# Substitutions in a nanobody against a bacterial RidA family protein

A phenylalanine in a surface loop was the landmark of this site on the target, a bacterial RidA family protein. It shared the site with other nonpolar side chains and with a loop rich in acidic residues.

Target sequence: MTTRENISIPNVAEPADPRVGSQCIRKGDLLFISGQIAMDDGELVGPNDPLEQCRQCLRHIETYVSRAGGTLDDVVSLDIFLTDIRYRPAAGQARAEFFNEPGPSATVVGGVDLAFEGLLVEISARAVLS

Starting nanobody (VHH) sequence: EVQLLESGGGEVQPGGSLRLSCAASGFNVRYAATSWYRQAPGKQREWVSTIIFNGSTKYAESVKGRFTISRDNAKNTLYLQMSSLRAEDTAVYYCAKHRKFSDFNWGFGSDDAYWGQGTLVTVKP

Structure prediction before any mutation:
């Protein structure tokens, strides 16, 4: 039986009440990463730039996976949430920049509200560690 | 390097007004979460107000309707307009730039922020 392990990184906020949730949970070989947004060290990255916001979300995911002892090759699934479906090509470009073939499975949806105006992209991930 | 410099403190009569300023460098206030805190002598530092990158604001209950947080993005400066001041508002006021932000808790822990040195506000008895 394996214990759930919280993984944090310095530049991404954890919830103030850990009962509310976690940014990243490992259990055994499985890693679950909550939806990442383009807030880094308390600042919005990529204002009005969905490609740069996608990149920042993936940089967070990469850092979480690395902290857990894995690499981006261990990421098997993404959920991608866009405020506007017209940003889908940016999400495709960012994935092509970060992942080796074959890339993770993905769901991409648009037309969603995100937590604050100015956020264009949110990406969650799941990984299977070796 | 992130730096924050508060000014505008002073003595004021009850019911009076002051505007505090916080000149920022090393980051853009437009794209950050920034706050005012205050600390009365012998008390813990207390959250006062926060403004985040999209302009949304929140206030501690004790100051709602009396204090207004704002910013001037061109001058990279954060403000706190205080009105209807009371003796219990006497404190050193600090501005802060948060390193982490969560929409579940706008009252960030002080250990994850960059701080100014503070400016004293004294409301006379």
């Amino acid at each position: 039986m394996t214990t759930r392990e919280n993984i944090s990184i310095p530049n991404v906020a954890e919830p103030a009440d850990p009962r509310v949730g976690s940014q990243c949970i490992r259990k055994g070989d499985l890693l679950f990463i909550s939806g990442q947004i383009a807030m880094d060290d308390g600042e919005l990255v990529g204002p009005n730039d969905p490609l740069e916001q996608c990149r920042q979300c993936l940089r967070h995911i990469e850092t979480y996976v690395s902290r857990a002892g894995g690499t981006l090759d261990d990421v098997v699934s993404l959920d991608i949430f866009l405020t506007d479906i017209r940003y889908r090509p940016a999400a495709g470009q960012a994935r092509a920049e970060f992942f080796n073939e074959p890339g993770p499975s993905a769901t991409v949806v648009g037309g969603v509200d995100l937590a604050f105006e100015g956020l264009l992209v949110e990406i969650s991930a799941r990984a299977v560690l070796s | 390097e992130v730096q924050l410099l508060e000014s505008g403190g002073g003595e004021v009569q009850p019911g009076g007004s002051l505007r505090l300023s916080c000149a920022a460098s090393g980051f853009n206030v437009r794209y950050a979460a920034t706050s005012w805190y205050r600390q009365a002598p012998g008390k813990q530092r207390e959250w006062v107000s926060t403004i985040i990158f999209n302009g949304s604001t929140k206030y501690a209950e004790s100051v709602k309707g009396r204090f207004t947080i704002s910013r001037d993005n061109a001058k990279n400066t954060l403000y706190l307009q205080m009105s209807s001041l009371r003796a219990e508002d006497t404190a050193v006021y600090y501005c802060a730039k948060h390193r982490k932000f969560s929409d579940f808790n706008w009252g960030f822990g002080s250990d994850d922020a960059y701080w100014g040195q503070g400016t004293l506000v004294t409301v006379k008895p």

All structures and shifts in binding described here came from computation, not experiment. Numbering is sequential along each chain and follows no antibody scheme.

In the starting model, that phenylalanine, target F116, met binder I52 and F53 from CDR2 and F101 from CDR3. Binder K97 and R99 formed salt bridges with the acidic loop, while binder Y31 and A33 hydrogen-bonded to its backbone. Each step made one substitution in the parent sequence, the best design up to that point, and was compared with it.

## Step 1: F101->Y

Computed binding went down with F101->Y in CDR3. The phenylalanine had rested against target M39 and F116, and the tyrosine variant could not be placed reliably. Its added hydroxyl may have been unwelcome among nonpolar neighbours. F101 stayed.

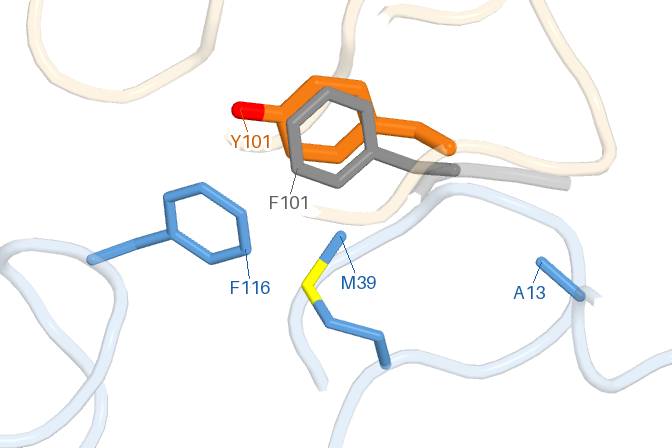
F101->Y beside target A13, M39 and F116, with the old side chain gray, the new one orange and target residues blue. Throughout, dashed lines are the polar contacts of just the one model drawn; the text goes by what most predictions agree on, which may be fewer bonds.

## Step 2: D103->L

The CDR3 substitution D103->L ranked far better. Aspartate had only grazed target A115 and F116, whereas leucine settled against both and reached target I37. Binder F101 also gained a backbone hydrogen bond with target A13. Burying a charge is costly, so a hydrocarbon side chain probably suited this patch better. L103 entered the parent sequence.

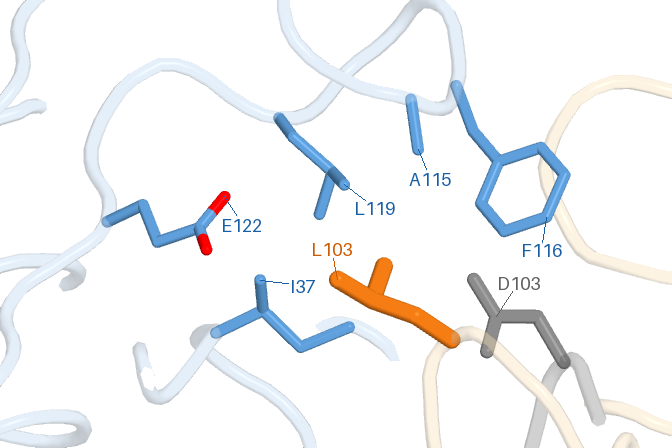
D103->L with target I37, A115, F116, L119 and E122, the old binder overlaid on the new pose.

## Step 3: N28->T

N28->T in CDR1 left computed binding essentially unchanged. Both side chains merely brushed target E43, suggesting that little depended on this edge position. The parent sequence kept N28.

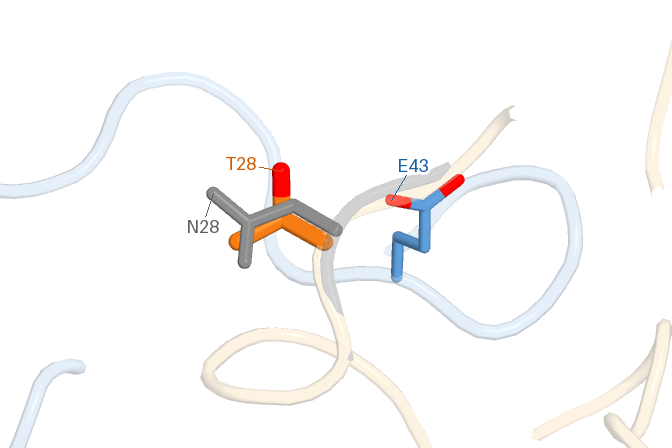
N28->T near target E43.

## Step 4: K97->Y

With K97->Y in CDR3, computed binding fell sharply. Lysine had formed a salt bridge with target D41, hydrogen-bonded to its backbone and lain against target E43. The variant had no dependable pose. A bulky, neutral ring presumably could not replace a positive charge beside this acidic loop, and K97 was retained.

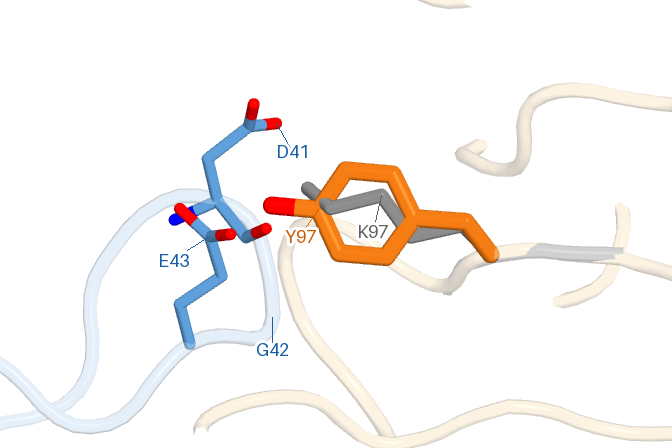
K97->Y with target D41, G42 and E43, the variant overlaid on the earlier pose.

## Step 5: N105->G

N105->G in CDR3 ranked far worse and was dropped. Asparagine had touched target A13 and hydrogen-bonded to the backbone of target E14, while glycine held no lasting contact. Binder F104 picked up target G21 and S22, but binder F101 lost its backbone bond to target A13. Removing the side chain may have both released an anchor and loosened CDR3.

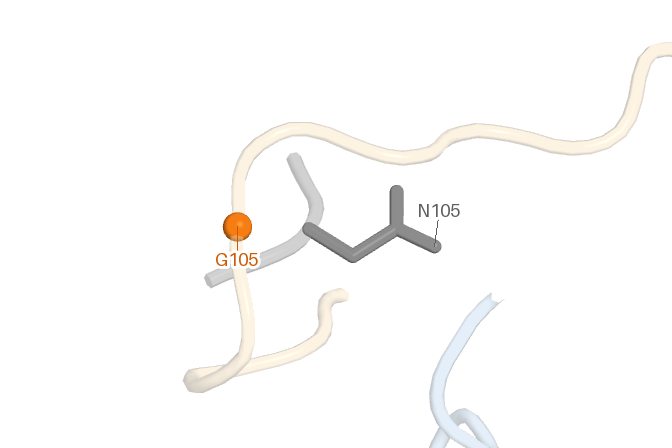
N105->G, the old binder overlaid on the new pose, with no target residue near enough to draw.

## Step 6: I52->L

Computed binding dropped steeply after I52->L in CDR2. Leucine did not maintain isoleucine's contact with target F116. Elsewhere, binder F53 lost target L44, binder K97 lost target E43, and binder F104 changed partners. Leucine and isoleucine are isomers that branch at different carbons, so shape was the likely cause. I52 remained.

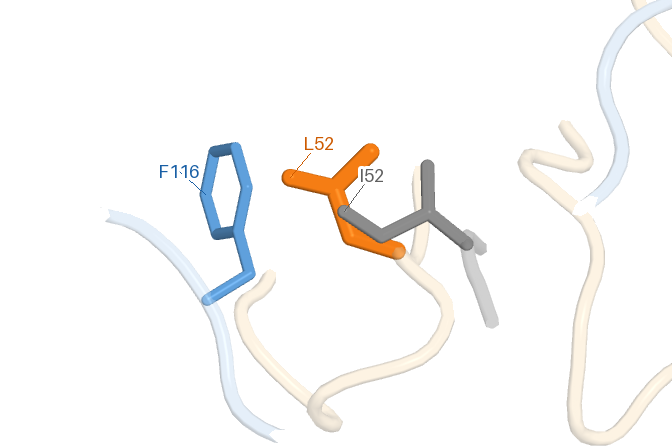
I52->L beside target F116.

## Step 7: W106->F

The variant carrying W106->F in CDR3 ranked worse. Either ring lay against target F116, so the contacts did not explain the difference, though the larger tryptophan may have covered more surface. W106 was kept.

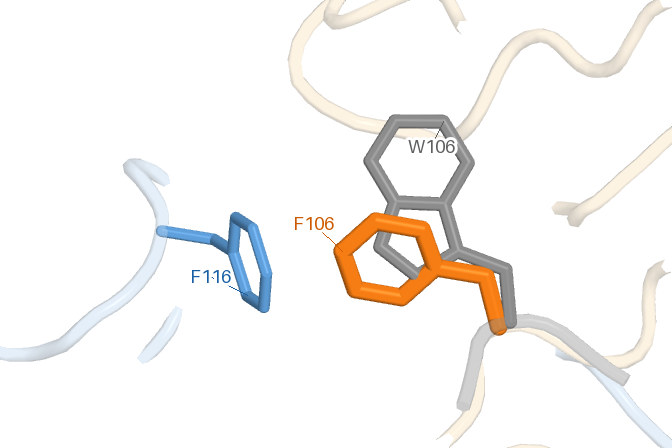
W106->F beside target F116.

## Step 8: N105->D

N105->D lowered computed binding and was not kept. Asparagine's contacts with target A13 and E14 gave way to packing against target P15 and a hydrogen bond to the backbone of target A16. Together with the glycine result, this suggested a preference for the amide, which can donate a side-chain hydrogen bond as neither replacement can.

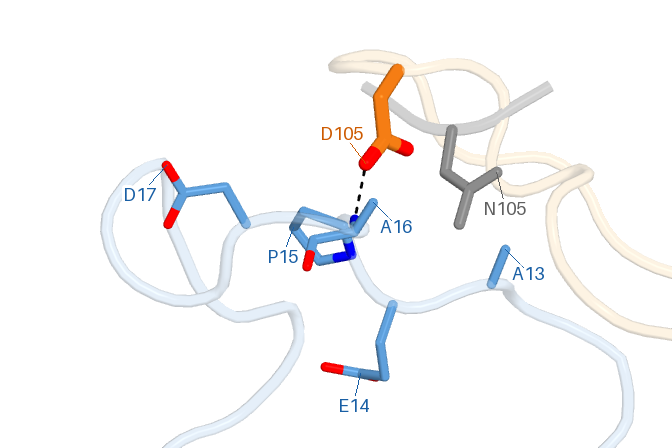
N105->D with target A13, E14, P15, A16 and D17.

## Step 9: F53->R

In CDR2, F53->R ranked far worse. Phenylalanine had nestled among target M39, L44, F116 and L119, and no trustworthy arrangement emerged with arginine. A charged group was probably a poor match for that hydrophobic cluster. F53 stayed.

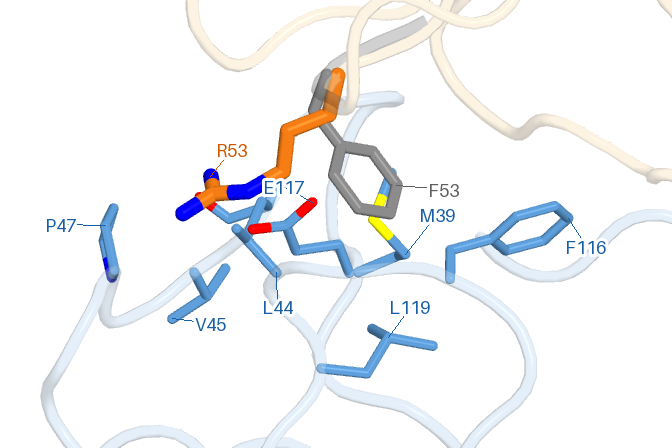
F53->R overlaid on the earlier pose, with target residues including M39, L44, F116 and L119.

## Step 10: F101->K

F101->K sent computed binding far down and was set aside. In this parent sequence, F101 contacted target I37, M39 and F116 and shared a backbone hydrogen bond with target A13. The lysine variant's pose was uncertain. As with tyrosine, the result suggested that this position favored a wholly nonpolar side chain.

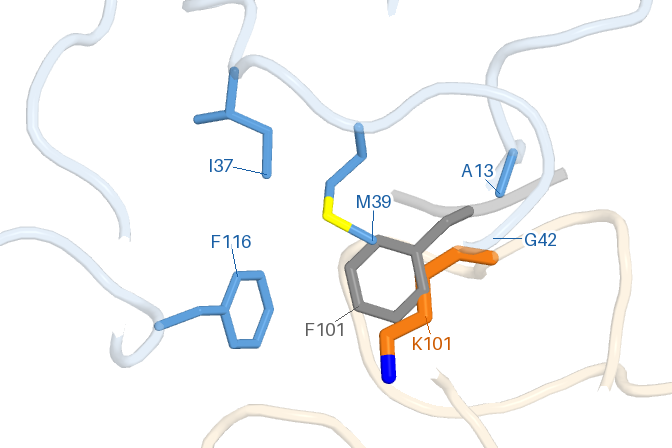
F101->K with target A13, I37, M39, G42 and F116.

## Step 11: F53->L

F53->L ranked worse than the parent sequence, which stayed as it was. Leucine still met target M39 and F116 but no longer reached target L44 or L119. Among other shifts, binder W106 lost its contact with target F116. Hydrophobic character alone seemed insufficient without the ring's breadth.

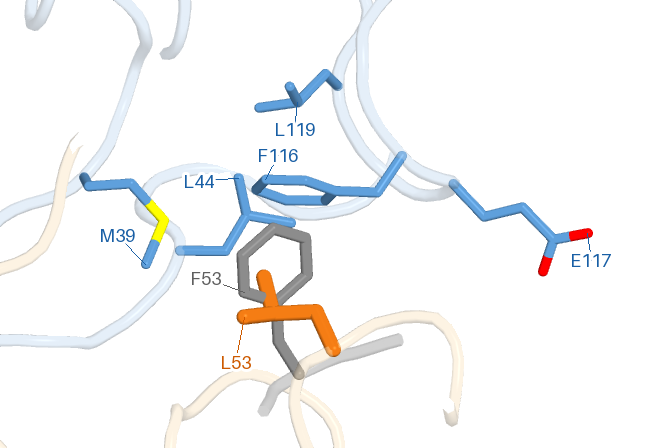
F53->L with target M39, L44, F116, E117 and L119.

## Step 12: I52->Y

A large fall in computed binding followed I52->Y. Tyrosine preserved the contact with target F116, but binder L103 lost its own, binder A33 lost its backbone bond to target G42, and binder K97 parted from target E43. New contacts from binder S102 and F104 did not compensate. The ring may have crowded its neighbours, again pointing to a need for isoleucine's shape, and I52 was kept.

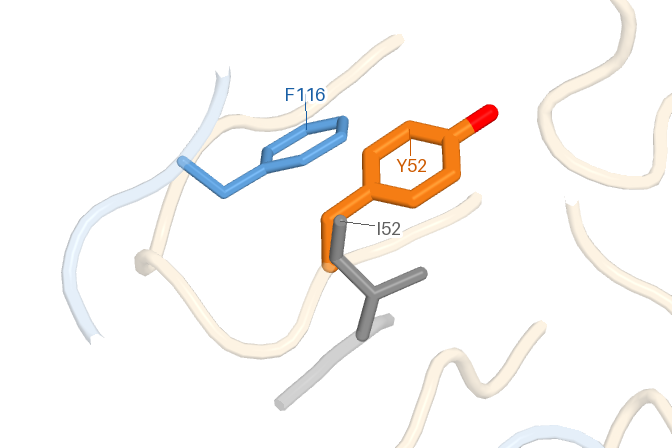
I52->Y beside target F116.

## Step 13: A33->V

Computed binding went up with A33->V in CDR1. Both residues made the same backbone hydrogen bond with target G42, leaving the gain unexplained by contacts. Valine, which favors an extended backbone, might have steadied this segment. V33 was carried forward alongside L103.

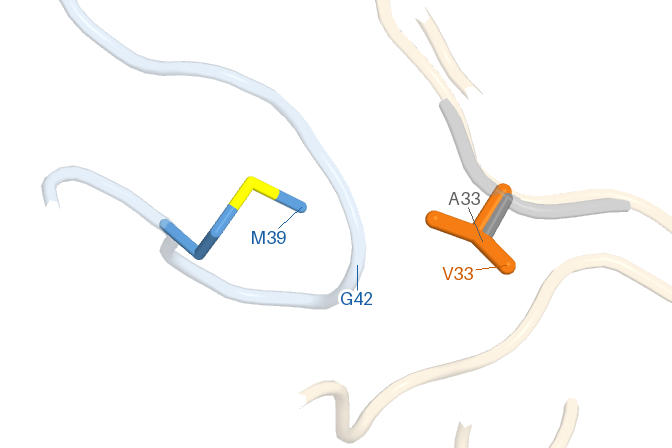
A33->V with target M39 and G42.

## Step 14: S102->N

S102->N in CDR3 ranked far worse. Serine had sat against target A13 and hydrogen-bonded to its backbone, but the asparagine variant could not be positioned with confidence. There may have been room for a small hydroxyl and not for a longer amide. S102 remained.

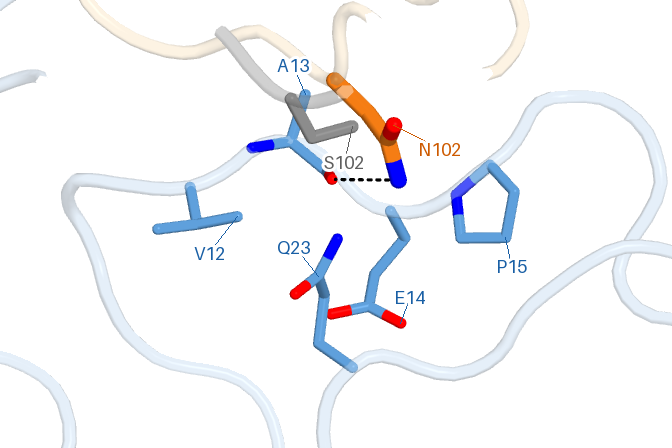
S102->N with target V12, A13, E14, P15 and Q23.

## Step 15: R99->G

After R99->G in CDR3, computed binding went down sharply. The backbone hydrogen bond with target G42 survived, but the salt bridge with target D41 disappeared. The lost charge pair was a likely cause, perhaps compounded by glycine's flexibility. R99 was retained.

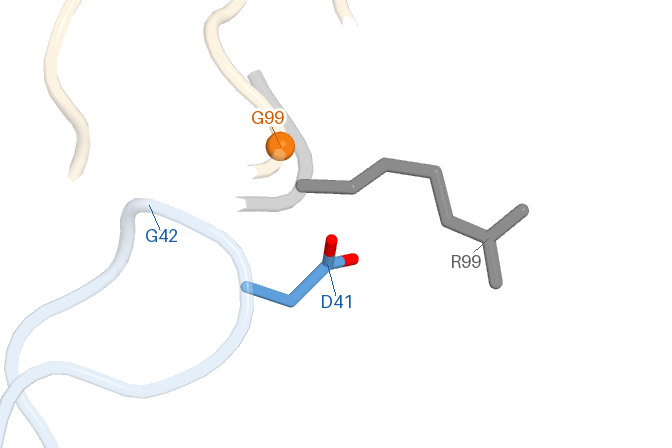
R99->G with target D41 and G42.

## Step 16: N54->D

The CDR2 substitution N54->D ranked better. Aspartate kept asparagine's contacts with target F116 and E117 and added a hydrogen bond to the E117 backbone. A carboxylate is a good acceptor for a backbone NH, which may have outweighed any repulsion from the glutamate side chain. D54 joined the parent sequence.

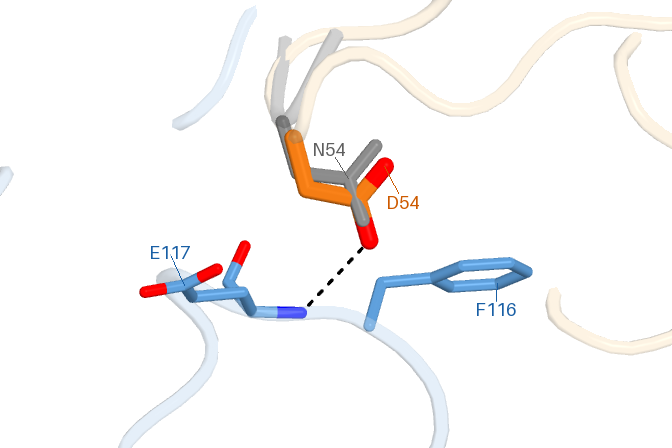
N54->D with target F116 and E117.

## Step 17: N28->R

N28->R ranked about level with the parent sequence and was not adopted. Like asparagine, arginine only skimmed target E43, and the opposite charges formed no salt bridge.

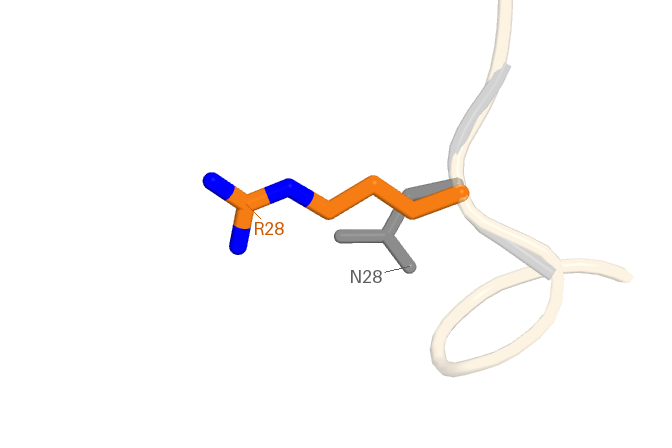
N28->R, with no target residue near enough to draw.

## The design with A33->V/N54->D/D103->L

The best design overall carried A33->V/N54->D/D103->L. It ranked far better than the start, and its interface was predicted with confidence.

Final sequence: EVQLLESGGGEVQPGGSLRLSCAASGFNVRYAVTSWYRQAPGKQREWVSTIIFDGSTKYAESVKGRFTISRDNAKNTLYLQMSSLRAEDTAVYYCAKHRKFSLFNWGFGSDDAYWGQGTLVTVKP

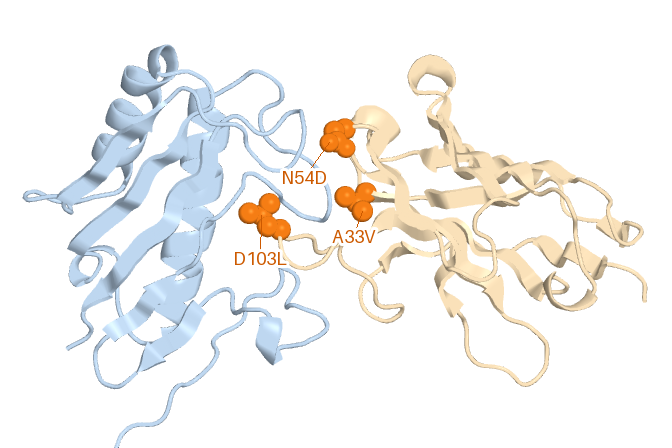
The whole final complex, target pale blue and binder pale orange, with side chains that differ from the start as orange spheres.

## What the predictions favored

Around target F116, the predictions favored closely fitted hydrophobic side chains on the binder: isoleucine at 52, phenylalanine at 53 and 101, leucine at 103 and tryptophan at 106. Charge at 53, 101 or 103 ranked far worse, and even conservative substitutions at 52, 53, 101 and 106 lowered computed binding. At the patch's edge, binder D54 was favored, bonding to the backbone of target E117.

At the acidic loop around target D41 and E43, the models favored keeping the positive charges of binder K97 and R99 over the neutral replacements tried. Binder Y31, V33 and R99 held this loop through backbone hydrogen bonds, with valine preferred to alanine at 33. Binder position 28 was indifferent to the residues tested.

Along the backbone of target A13 and E14, the predictions favored the small, neutral hydrogen-bonding side chains of binder S102 and N105. The choices to avoid there were a larger amide at 102 and either glycine or aspartate at 105.